Reading an interface on SoxZ, one mutation at a time

The target is SoxZ, the thiosulfate oxidation carrier complex protein, here from Alphaproteobacteria. The binder is a small helical protein of 81 residues. Every structure and every ranking described here comes from computation; nothing has been measured in an assay.

Target sequence: MAAPANRKWKAWINVMPGASPAIHVTGEVETRAGNLVPKLKMTVPQGINPAILMLDLTIVKKGDVGTDDVAYRKVAYRKPARKGQYTEVDIFYEKSIITRVKVTEAN

Starting binder sequence: SKRLLERYAAILIATGNKHSIRLAELILEMAENPSEDRINAVMREIEDNQDEIAESLGQKTYDDMEFAIEDFVADYRRANQ

Computed backbone of the complex, before any changes:
Amino acid sequence: MAAPANRKWKAWINVMPGASPAIHVTGEVETRAGNLVPKLKMTVPQGINPAILMLDLTIVKKGDVGTDDVAYRKVAYRKPARKGQYTEVDIFYEKSIITRVKVTEAN
Amino acid sequence: SKRLLERYAAILIATGNKHSIRLAELILEMAENPSEDRINAVMREIEDNQDEIAESLGQKTYDDMEFAIEDFVADYRRANQ
């Protein structure tokens, strides 16, 4: 099945003093209805390169059927991570890669 | 270390949360007899129930636990290259 349209992927690690260090990944995924919500989860197992975080994109149906509208919906993911742990995030849909995202530092 | 993972397993059990208790069981099995299958079972439990487990521990304790698990796994893999 073809991956949904997707755009505006960002990945960054928060390096602010006092904050718990974490990698953040955000993007927008087009779905046909407001109750079709994109979700990211860690791929298990990960690949052999520990500097690449692999994530799976899924579309989760929430509850009832409401008014349908095609729109880009936001998706976000957070995982504890140390500075420099990841250089890249690879996002998969149904076992096919849909994007590779460079990890940046945010202050 | 195995000892640090045992401490987190005790904390997880003390929450009383069923997913946190299941994770503790998997962590103890992995710590005692590490293998890729046991590592995957730990990671799968985390991925499936992360929000509830993190809520039961508080975010900082959860993050520290995840780091301890990752450090243990990295050490195991390094030793088995």
């Amino acid at each position: 099945m073809a991956a949904p349209a997707n755009r505006k992927w960002k990945a960054w690690i928060n390096v602010m003093p006092g904050a718990s260090p974490a990698i953040h990944v955000t993007g927008e995924v087009e779905t046909r209805a407001g109750n079709l919500v994109p979700k990211l989860k860690m791929t298990v197992p990960q690949g052999i390169n520990p500097a690449i975080l692999m994530l799976d994109l899924t579309i989760v149906k929430k509850g009832d059927v409401g008014t349908d509208d095609v729109a880009y919906r936001k998706v976000a993911y957070r995982k504890p991570a140390r500075k420099g742990q990841y250089t890249e995030v690879d996002i998969f849909y149904e076992k096919s890669i849909i994007t590779r995202v460079k990890v940046t530092e945010a202050n | 270390s195995k000892r640090l993972l045992e401490r987190y397993a005790a904390i997880l059990i003390a929450t009383g949360n069923k997913h946190s208790i299941r994770l503790a069981e998997l962590i103890l099995e992995m710590a005692e007899n590490p293998s890729e299958d046991r590592i995957n079972a730990v990671m799968r439990e985390i991925e499936d129930n992360q929000d509830e487990i993190a809520e039961s521990l508080g975010q900082k304790t959860y993050d520290d636990m995840e780091f301890a698990i990752e450090d243990f796994v990295a050490d195991y893999r390094r030793a088995n290259q």

In the computed model, the binder lays its third and fourth helices against one patch of SoxZ. The patch combines two strand segments, Lys41 to Met42 and Tyr77 to Pro80, with nearby loops that hold Ser20, Pro21, Val44, Pro45, Ala81, Arg82, Gln85 and Tyr86. It has two characters: Lys41, Arg78, Lys79 and Arg82 make it strongly positive, while Met42, Val44, Pro21, Pro80 and Ala81 offer greasy or flat surface.

The starting binder meets both. On helix 3, its Asn40 and Met43 sit against target Val44, and its Glu47 lies over Lys41 and Met42 and hydrogen-bonds to the backbone of Met42. Helix 4 contributes more. Binder Gln59 rests on Arg78 and Tyr62 on Pro80. Asp63 hydrogen-bonds to Ser20, pairs with Arg78 in a salt bridge and touches Pro80. Glu66 and Glu70 both form salt bridges with Lys79; Glu66 also touches Pro80, and Glu70 hydrogen-bonds to Gln85. Phe67 nestles among Pro21, Pro80, Ala81 and Arg82, and Asp71 forms a salt bridge with Arg82. In each trial below, a variant is compared with the template, the best design so far, which at first is this starting binder.

Trial 1 makes the mutation Asp71→Asn, near the end of helix 4. It is expected to hurt badly, and the template is kept. In the template, Asp71 forms a salt bridge with target Arg82. For the Asn71 variant the model does not settle on a trustworthy bound arrangement, so its contacts cannot be read. Asn is close to Asp in size but carries no charge, so the likely reason is the lost attraction to a positive arginine.

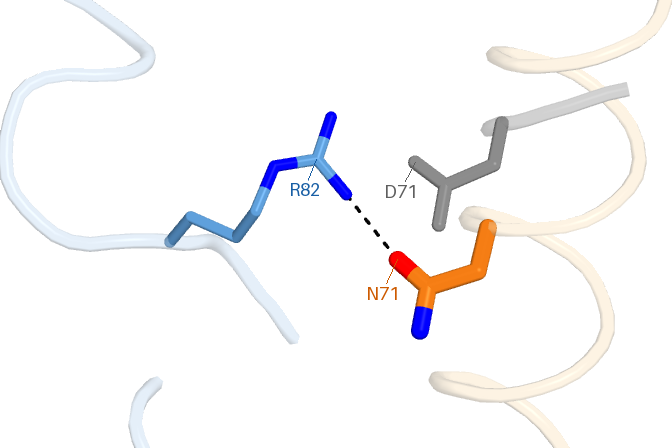
Asp71→Asn on the binder beside target Arg82, with the old side chain in gray, the new one in orange and the target residue in blue. The close-ups each come from a single predicted structure, whose polar contacts are dashed; the text goes by what most predictions agree on, which may be fewer bonds.

Trial 2 turns to the middle of helix 4 with Glu66→Asp. The calculation sees practically no difference, and the template stays. Glu66 forms a salt bridge with target Lys79 and lies against Pro80, and the shorter Asp66 does both as well. Since the negative charge is preserved, an even result is unsurprising.

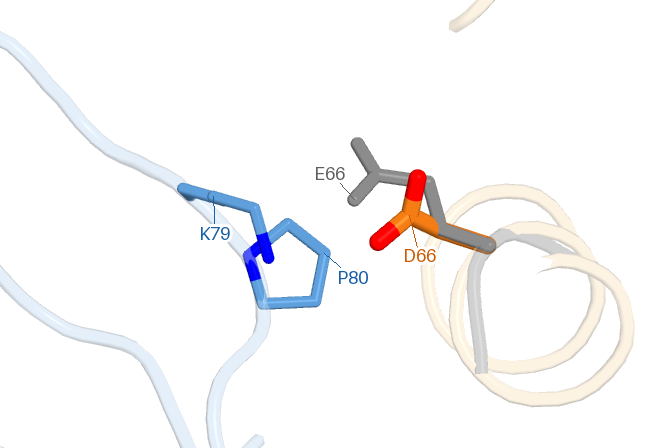
Glu66→Asp on the binder, with target Lys79 and Pro80.

Trial 3 combines one mutation on each interface helix, Glu47→Leu/Phe67→Lys. The pair comes out far behind in the prediction and is dropped. In the template, Glu47 covers target Lys41 and Met42 and hydrogen-bonds to the Met42 backbone, while Phe67 fills the space among Pro21, Pro80, Ala81 and Arg82. The variant has no reliable modelled pose. Lys67 would bring positive charge towards Arg82, and Leu47 cannot hydrogen-bond through its side chain; either could plausibly do harm, and this trial cannot separate them.

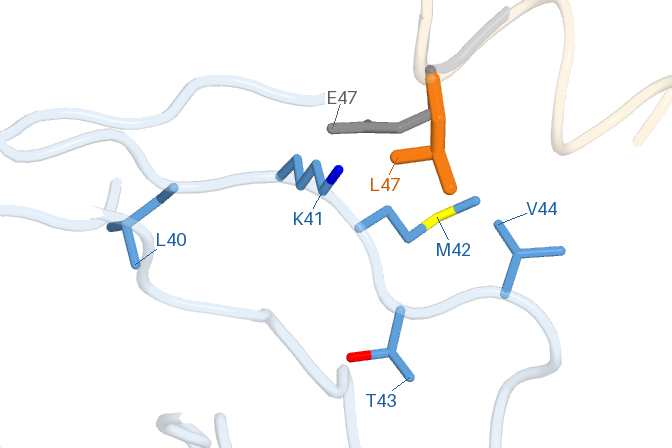
Glu47→Leu, laid onto the earlier design's pose, near target Leu40, Lys41, Met42, Thr43 and Val44.

Trial 4 places a large aromatic on helix 3 with Asn40→Tyr. The calculation disfavors it, and the template is unchanged. Asn40 touches target Val44, and so does Tyr40. Around it, however, binder Met43 loses its contact with Val44 while Glu47 gains one. Perhaps the bulkier side chain crowds its neighbor, though the contacts alone do not settle the matter.

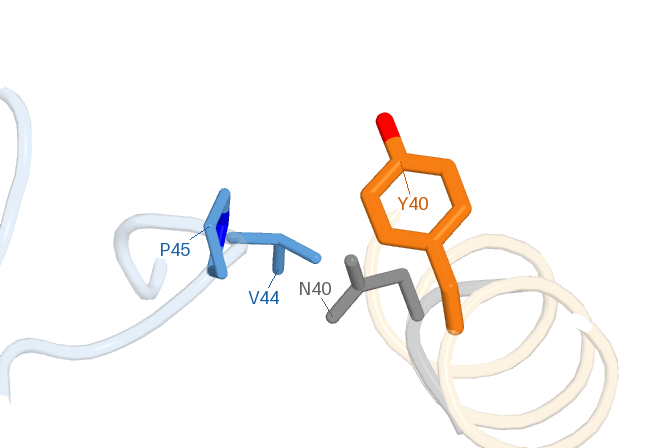
Asn40→Tyr on the binder, with target Val44 and Pro45.

Trial 5 lengthens an acidic side chain on helix 4 with Asp63→Glu. The prediction places it far behind, so the template stands. Asp63 has several roles: a hydrogen bond to target Ser20, a salt bridge with Arg78 and contact with Pro80. No dependable pose emerges for Glu63. The charge is the same in both residues, so the added length is the likelier problem, which suggests a spot with little room to spare.

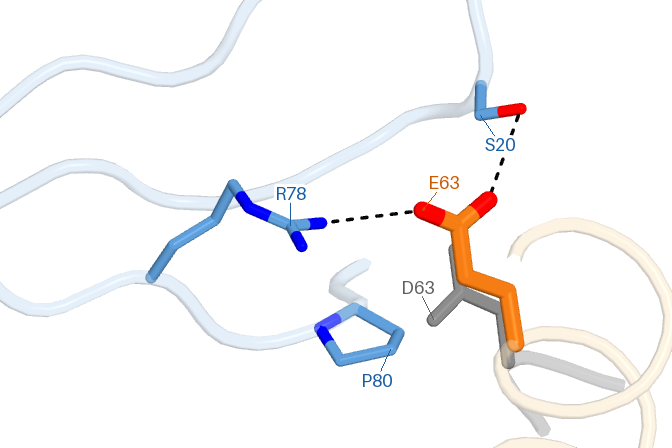
Asp63→Glu on the binder, with target Ser20, Arg78 and Pro80.

Trial 6 changes two helix 4 positions together, Phe67→Asp/Glu70→Thr. It is expected to hurt a great deal, and it is not carried forward. The template's Phe67 packs among target Pro21, Pro80, Ala81 and Arg82, and its Glu70 forms a salt bridge with Lys79 and a hydrogen bond to Gln85. The variant's pose is too uncertain to interpret. The pair removes an aromatic surface and a negative charge at once, so the blame cannot be divided here.

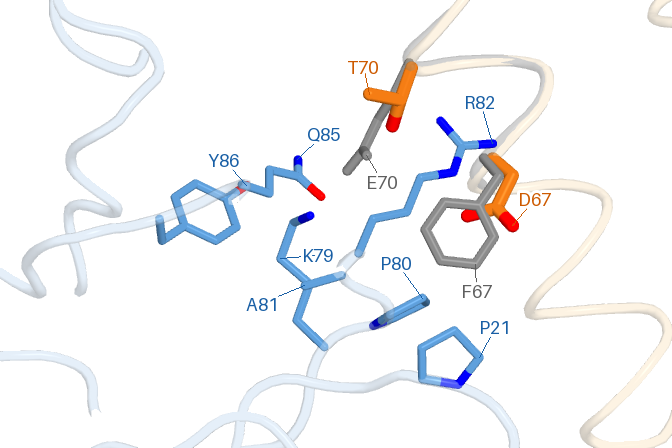
Phe67→Asp/Glu70→Thr, laid onto the earlier design's pose, with target Pro21, Lys79, Pro80, Ala81, Arg82, Gln85 and Tyr86.

Trial 7 returns to helix 3 with Met43→Phe. This mutation comes out ahead in the prediction, and the variant becomes the new template. Met43 rests on target Val44 alone, whereas Phe43 reaches both Val44 and Met42. A broad aromatic ring against two hydrophobic side chains is a reasonable explanation for the gain.

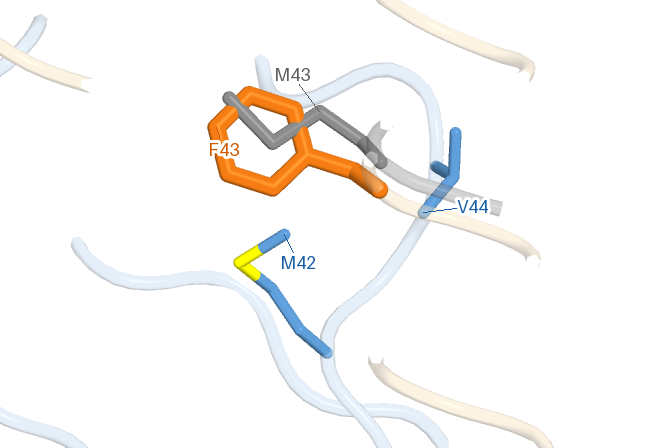
Met43→Phe on the binder, with target Met42 and Val44.

Trial 8, built on the Phe43 template, makes Gln59→Met at the start of helix 4. It ranks level with the template, which is retained. Met59 stays against target Arg78, as Gln59 did. Elsewhere the model loses a hydrogen bond from binder Glu47 to Tyr77, another from Gln50 to the Arg78 backbone, and the contact of Tyr62 with Pro80. Those losses would suggest a penalty, so the contacts do not explain the even result.

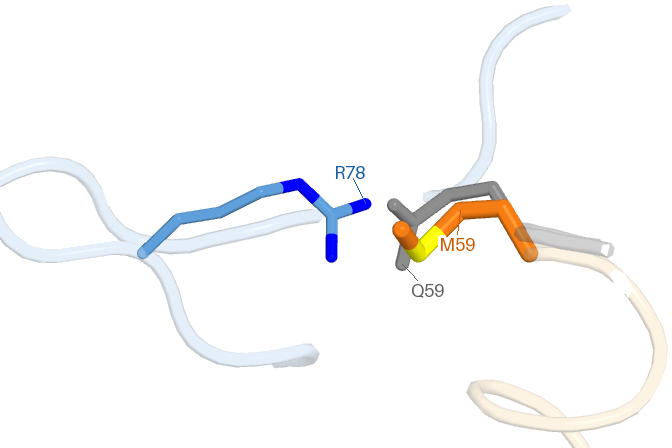
Gln59→Met on the binder, with target Arg78.

Trial 9 changes two helix 4 residues, Gln59→Leu/Glu66→Tyr. The calculation favors the pair by a large margin, and it becomes the template. Leu59 keeps the contact with target Arg78. Tyr66 gives up the salt bridge that Glu66 made with Lys79 but lies against both Lys79 and Pro80. Binder Glu47 also gains contact with Tyr77, while Gln50 loses its hydrogen bond to the Arg78 backbone. An aromatic ring can cover a proline and the long carbon chain of a lysine, which may account for part of the gain, but the pair alone does not show which mutation matters more.

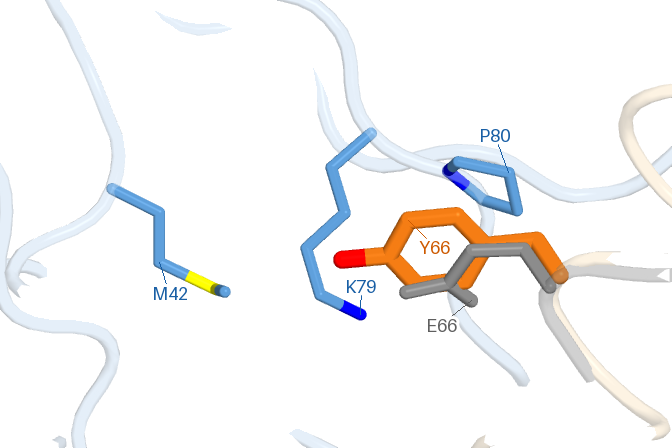
Glu66→Tyr on the binder, with target Met42, Lys79 and Pro80.

Trial 10 tests helix 3 again with Arg44→Tyr. The outcome is a tie, and the template remains. Arg44 packs against target Val44; Tyr44 does too, and its side chain adds a hydrogen bond to the Val44 backbone. The extra bond brings no predicted benefit, perhaps because the hydrophobic contact was already in place.

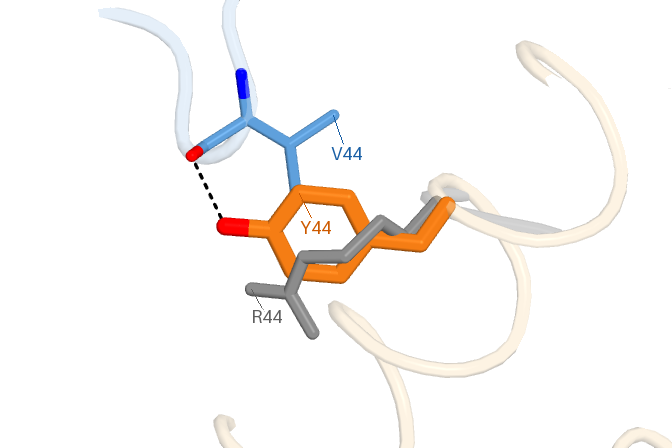
Arg44→Tyr on the binder, with target Val44.

Trial 11 adds a hydroxyl group to a helix 3 aromatic with Phe43→Tyr. The prediction barely distinguishes the two, so Phe43 stays. In the current template Phe43 touches target Met42, and Tyr43 touches both Met42 and Val44. Both side chains offer an aromatic ring of similar size, which fits the matching ranks.

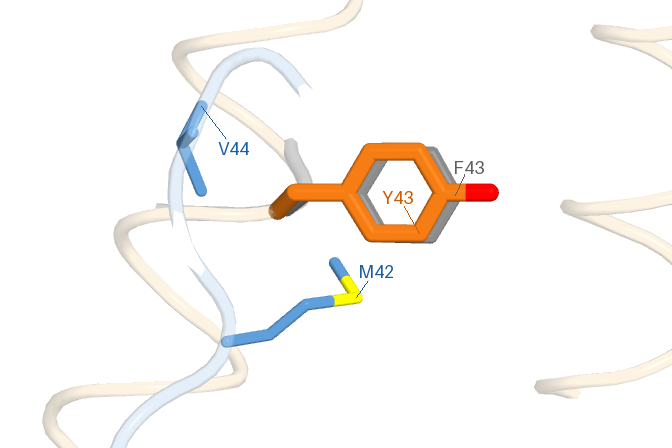
Phe43→Tyr on the binder, with target Met42 and Val44.

Trial 12 pairs a change on helix 1 with one on helix 4, Lys2→Arg/Tyr66→Glu. It falls far behind in the prediction, and the template is kept. Residue 2 makes no steady contact with the target in either form. Glu66 regains the salt bridge with target Lys79 and still touches Pro80, but binder Glu47 loses its contact with Tyr77. Because Leu59 is still present and Lys2→Arg is a mild change away from the interface, the loss of Tyr66 is the likelier cause. That in turn hints that Tyr66 supplied much of the gain in trial 9.

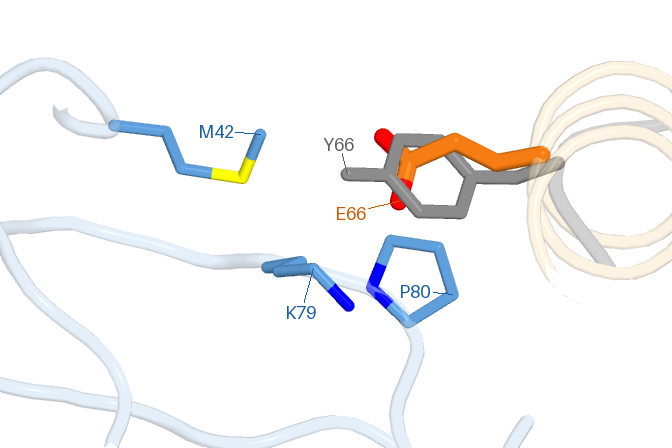
Tyr66→Glu on the binder, with target Met42, Lys79 and Pro80.

Trial 13 makes Phe67→Gln, alone this time. It is expected to hurt, and the template does not change. Phe67 touches target Pro21, Pro80, Ala81 and Arg82. Gln67 keeps only Arg82, which it both packs against and hydrogen-bonds. One polar contact apparently does not replace the wider hydrophobic one.

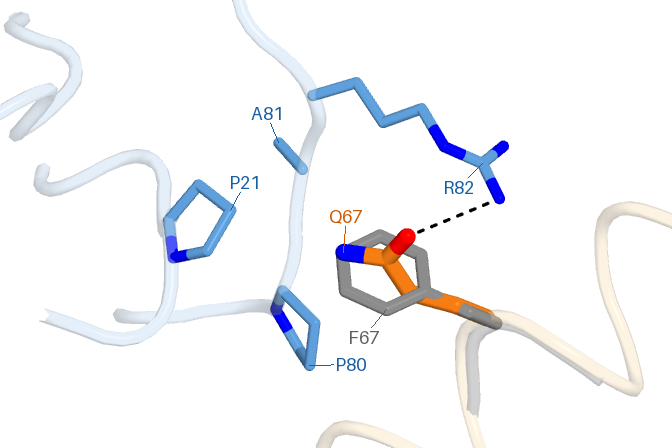
Phe67→Gln on the binder, with target Pro21, Pro80, Ala81 and Arg82.

Trial 14 puts an acid at the same place with Phe67→Glu. This too comes out behind, and Phe67 is retained. Glu67 has only a faint contact with target Arg82, and the contacts with Pro21, Pro80 and Ala81 are gone. Opposite charge near an arginine might seem attractive, but here it does not appear to make up for the lost aromatic surface.

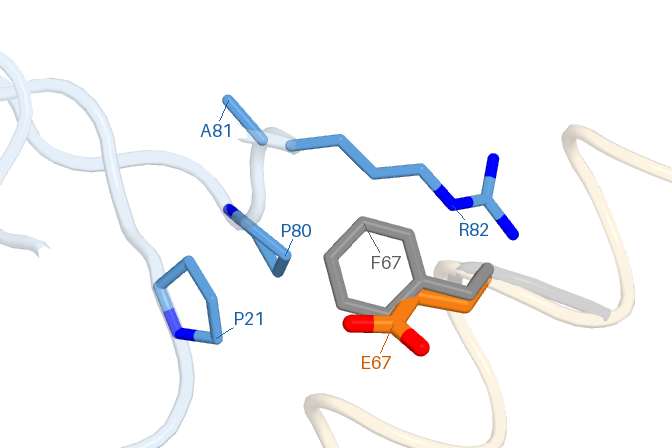
Phe67→Glu on the binder, with target Pro21, Pro80, Ala81 and Arg82.

Trial 15 joins a helix 3 mutation to a helix 4 one, Gln50→Arg/Leu59→Ala. The pair holds even with the template, which stays in place. Gln50 has only a slight contact with target Tyr77 and Arg78, while Arg50 packs firmly on Tyr77. Leu59 rests on Arg78, and the small Ala59 has no steady contact. The gain at one position may offset the loss at the other, or neither may count for much.

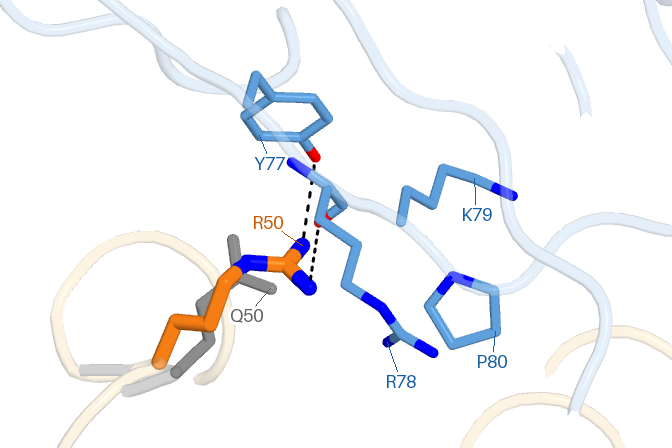
Gln50→Arg on the binder, with target Tyr77, Arg78, Lys79 and Pro80.

Trial 16 is Arg38→Thr/Leu59→Glu, again split between helices 3 and 4. The calculation calls it a draw, and the template carries on. Residue 38 has no steady target contact before or after. Glu59 remains against target Arg78 and adds a salt bridge with it. This new charge pair brings no visible advantage, and the contacts do not say why.

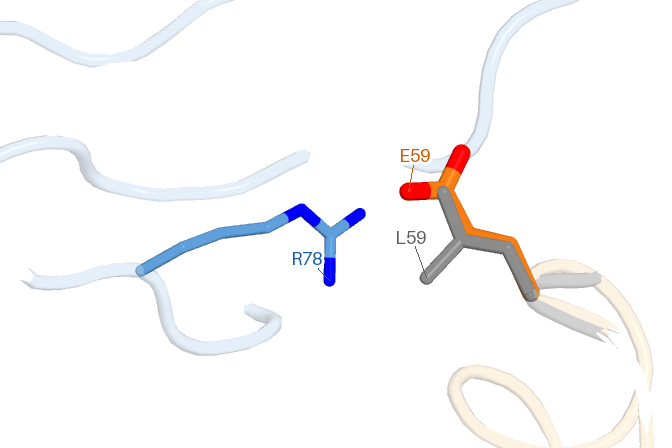
Leu59→Glu on the binder, with target Arg78.

Trial 17 alters two nearby helix 3 residues, Gln50→Arg/Asp51→Glu. It is rated much the same as the template, so nothing is carried forward. Arg50 packs on target Tyr77 and its side chain hydrogen-bonds to the Leu40 backbone; residue 51 has no steady contact in either form. Binder Asp63 meanwhile loses its packing on Ser20. The small gains and the loss may cancel.

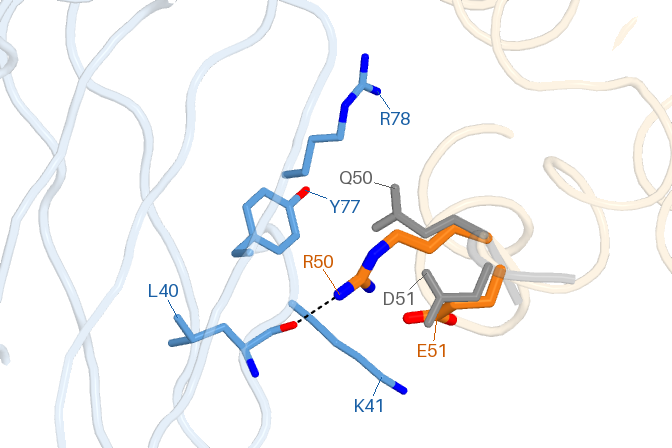
Gln50→Arg/Asp51→Glu on the binder, with target Leu40, Lys41, Tyr77 and Arg78.

Trial 18 neutralizes an acid on helix 4 with Glu70→Gln. No meaningful difference is predicted, and Glu70 stays. Glu70 forms a salt bridge with target Lys79, whereas Gln70 hydrogen-bonds to both Lys79 and Gln85. Two polar contacts may compensate for the lost charge.

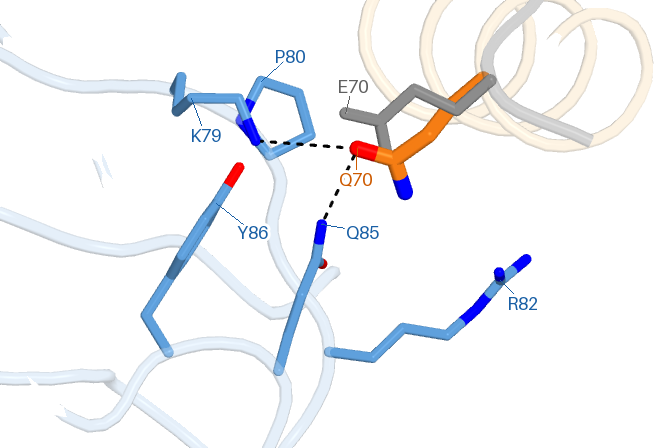
Glu70→Gln on the binder, with target Lys79, Pro80, Arg82, Gln85 and Tyr86.

Trial 19 changes two helix 4 positions, Asp63→Trp/Tyr66→Glu. The calculation disfavors the pair heavily, and the template is retained. Trp63 spreads over target Ser20, Pro21, Ala22, Arg78, Lys79 and Pro80 and hydrogen-bonds to the Pro21 backbone, but the salt bridge of Asp63 with Arg78 is gone. Glu66 touches only Pro80, and binder Glu47 and Leu59 lose their contacts with Tyr77 and Arg78. More contact at one residue evidently does not guarantee a better rank. Tyr66→Glu was also part of the poor result in trial 12, so the harm cannot be assigned to Trp63 alone.

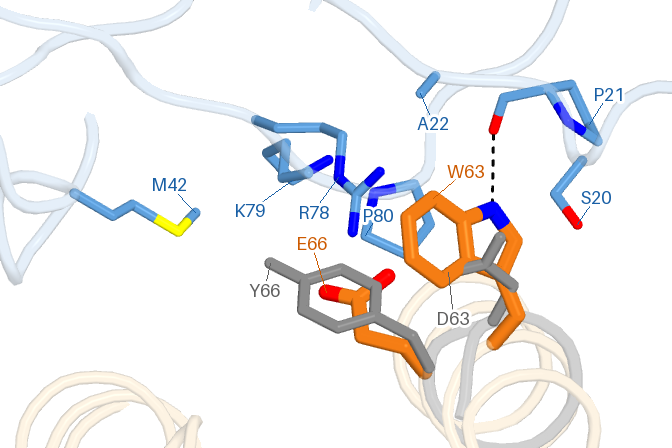
Asp63→Trp/Tyr66→Glu on the binder, with target Ser20, Pro21, Ala22, Met42, Arg78, Lys79 and Pro80.

The best design overall is therefore the template set in trial 9, which differs from the starting binder by Met43→Phe, Gln59→Leu and Glu66→Tyr. It is predicted to be far better than the start, with a confidently modelled interface.

Final binder sequence: SKRLLERYAAILIATGNKHSIRLAELILEMAENPSEDRINAVFREIEDNQDEIAESLGLKTYDDMYFAIEDFVADYRRANQ

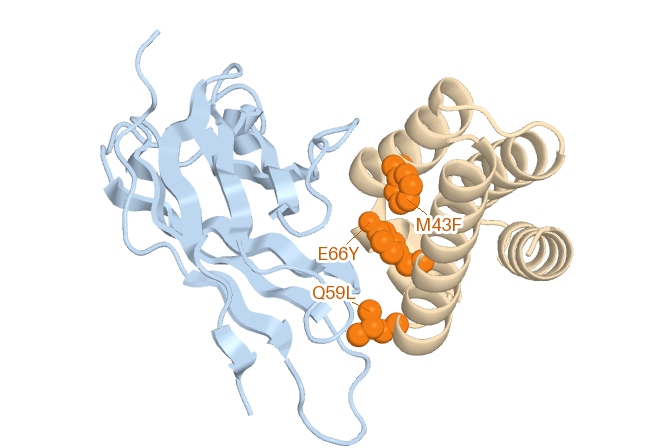
The whole final complex, with the target in pale blue, the binder in pale orange and the side chains that differ from the start as orange spheres.

What this patch of SoxZ wants, as far as the predictions go, is aromatic surface over its hydrophobic parts and well-placed acids beside its positive ones. They favor an aromatic at binder position 43, Phe or Tyr, against target Met42 and Val44. They favor Tyr over Glu at 66, against Lys79 and Pro80, although both mutations back to Glu came with a partner. At 67 they favor keeping Phe among Pro21, Pro80, Ala81 and Arg82: Gln and Glu each look worse alone, while Lys and Asp were tried only in pairs that did badly.

Negative charge matters most where its placement is exact. The predictions favor Asp at 63, facing Ser20 and Arg78, where even Glu is strongly disfavored, and Asp at 71, facing Arg82, where neutral Asn is. Position 70 is more forgiving, since Gln does as well as Glu beside Lys79. Glu47 touches Met42 and Tyr77 and seems worth keeping, but its only replacement, Leu, was tested together with a change at 67.

Other positions leave more freedom. Position 59, over Arg78, tolerates Gln or Met in the earlier template and Leu, Ala or Glu in the later one, the last two tested with partners. Position 44 accepts Arg or Tyr, and position 50 accepts Gln or Arg, the latter seen only in pairs. At 40, beside Val44, Asn is favored over Tyr. The things to avoid, then, are losing the aromatic at 67, altering the acids at 63 and 71, and assuming that a new salt bridge or a larger side chain must improve the predicted binding.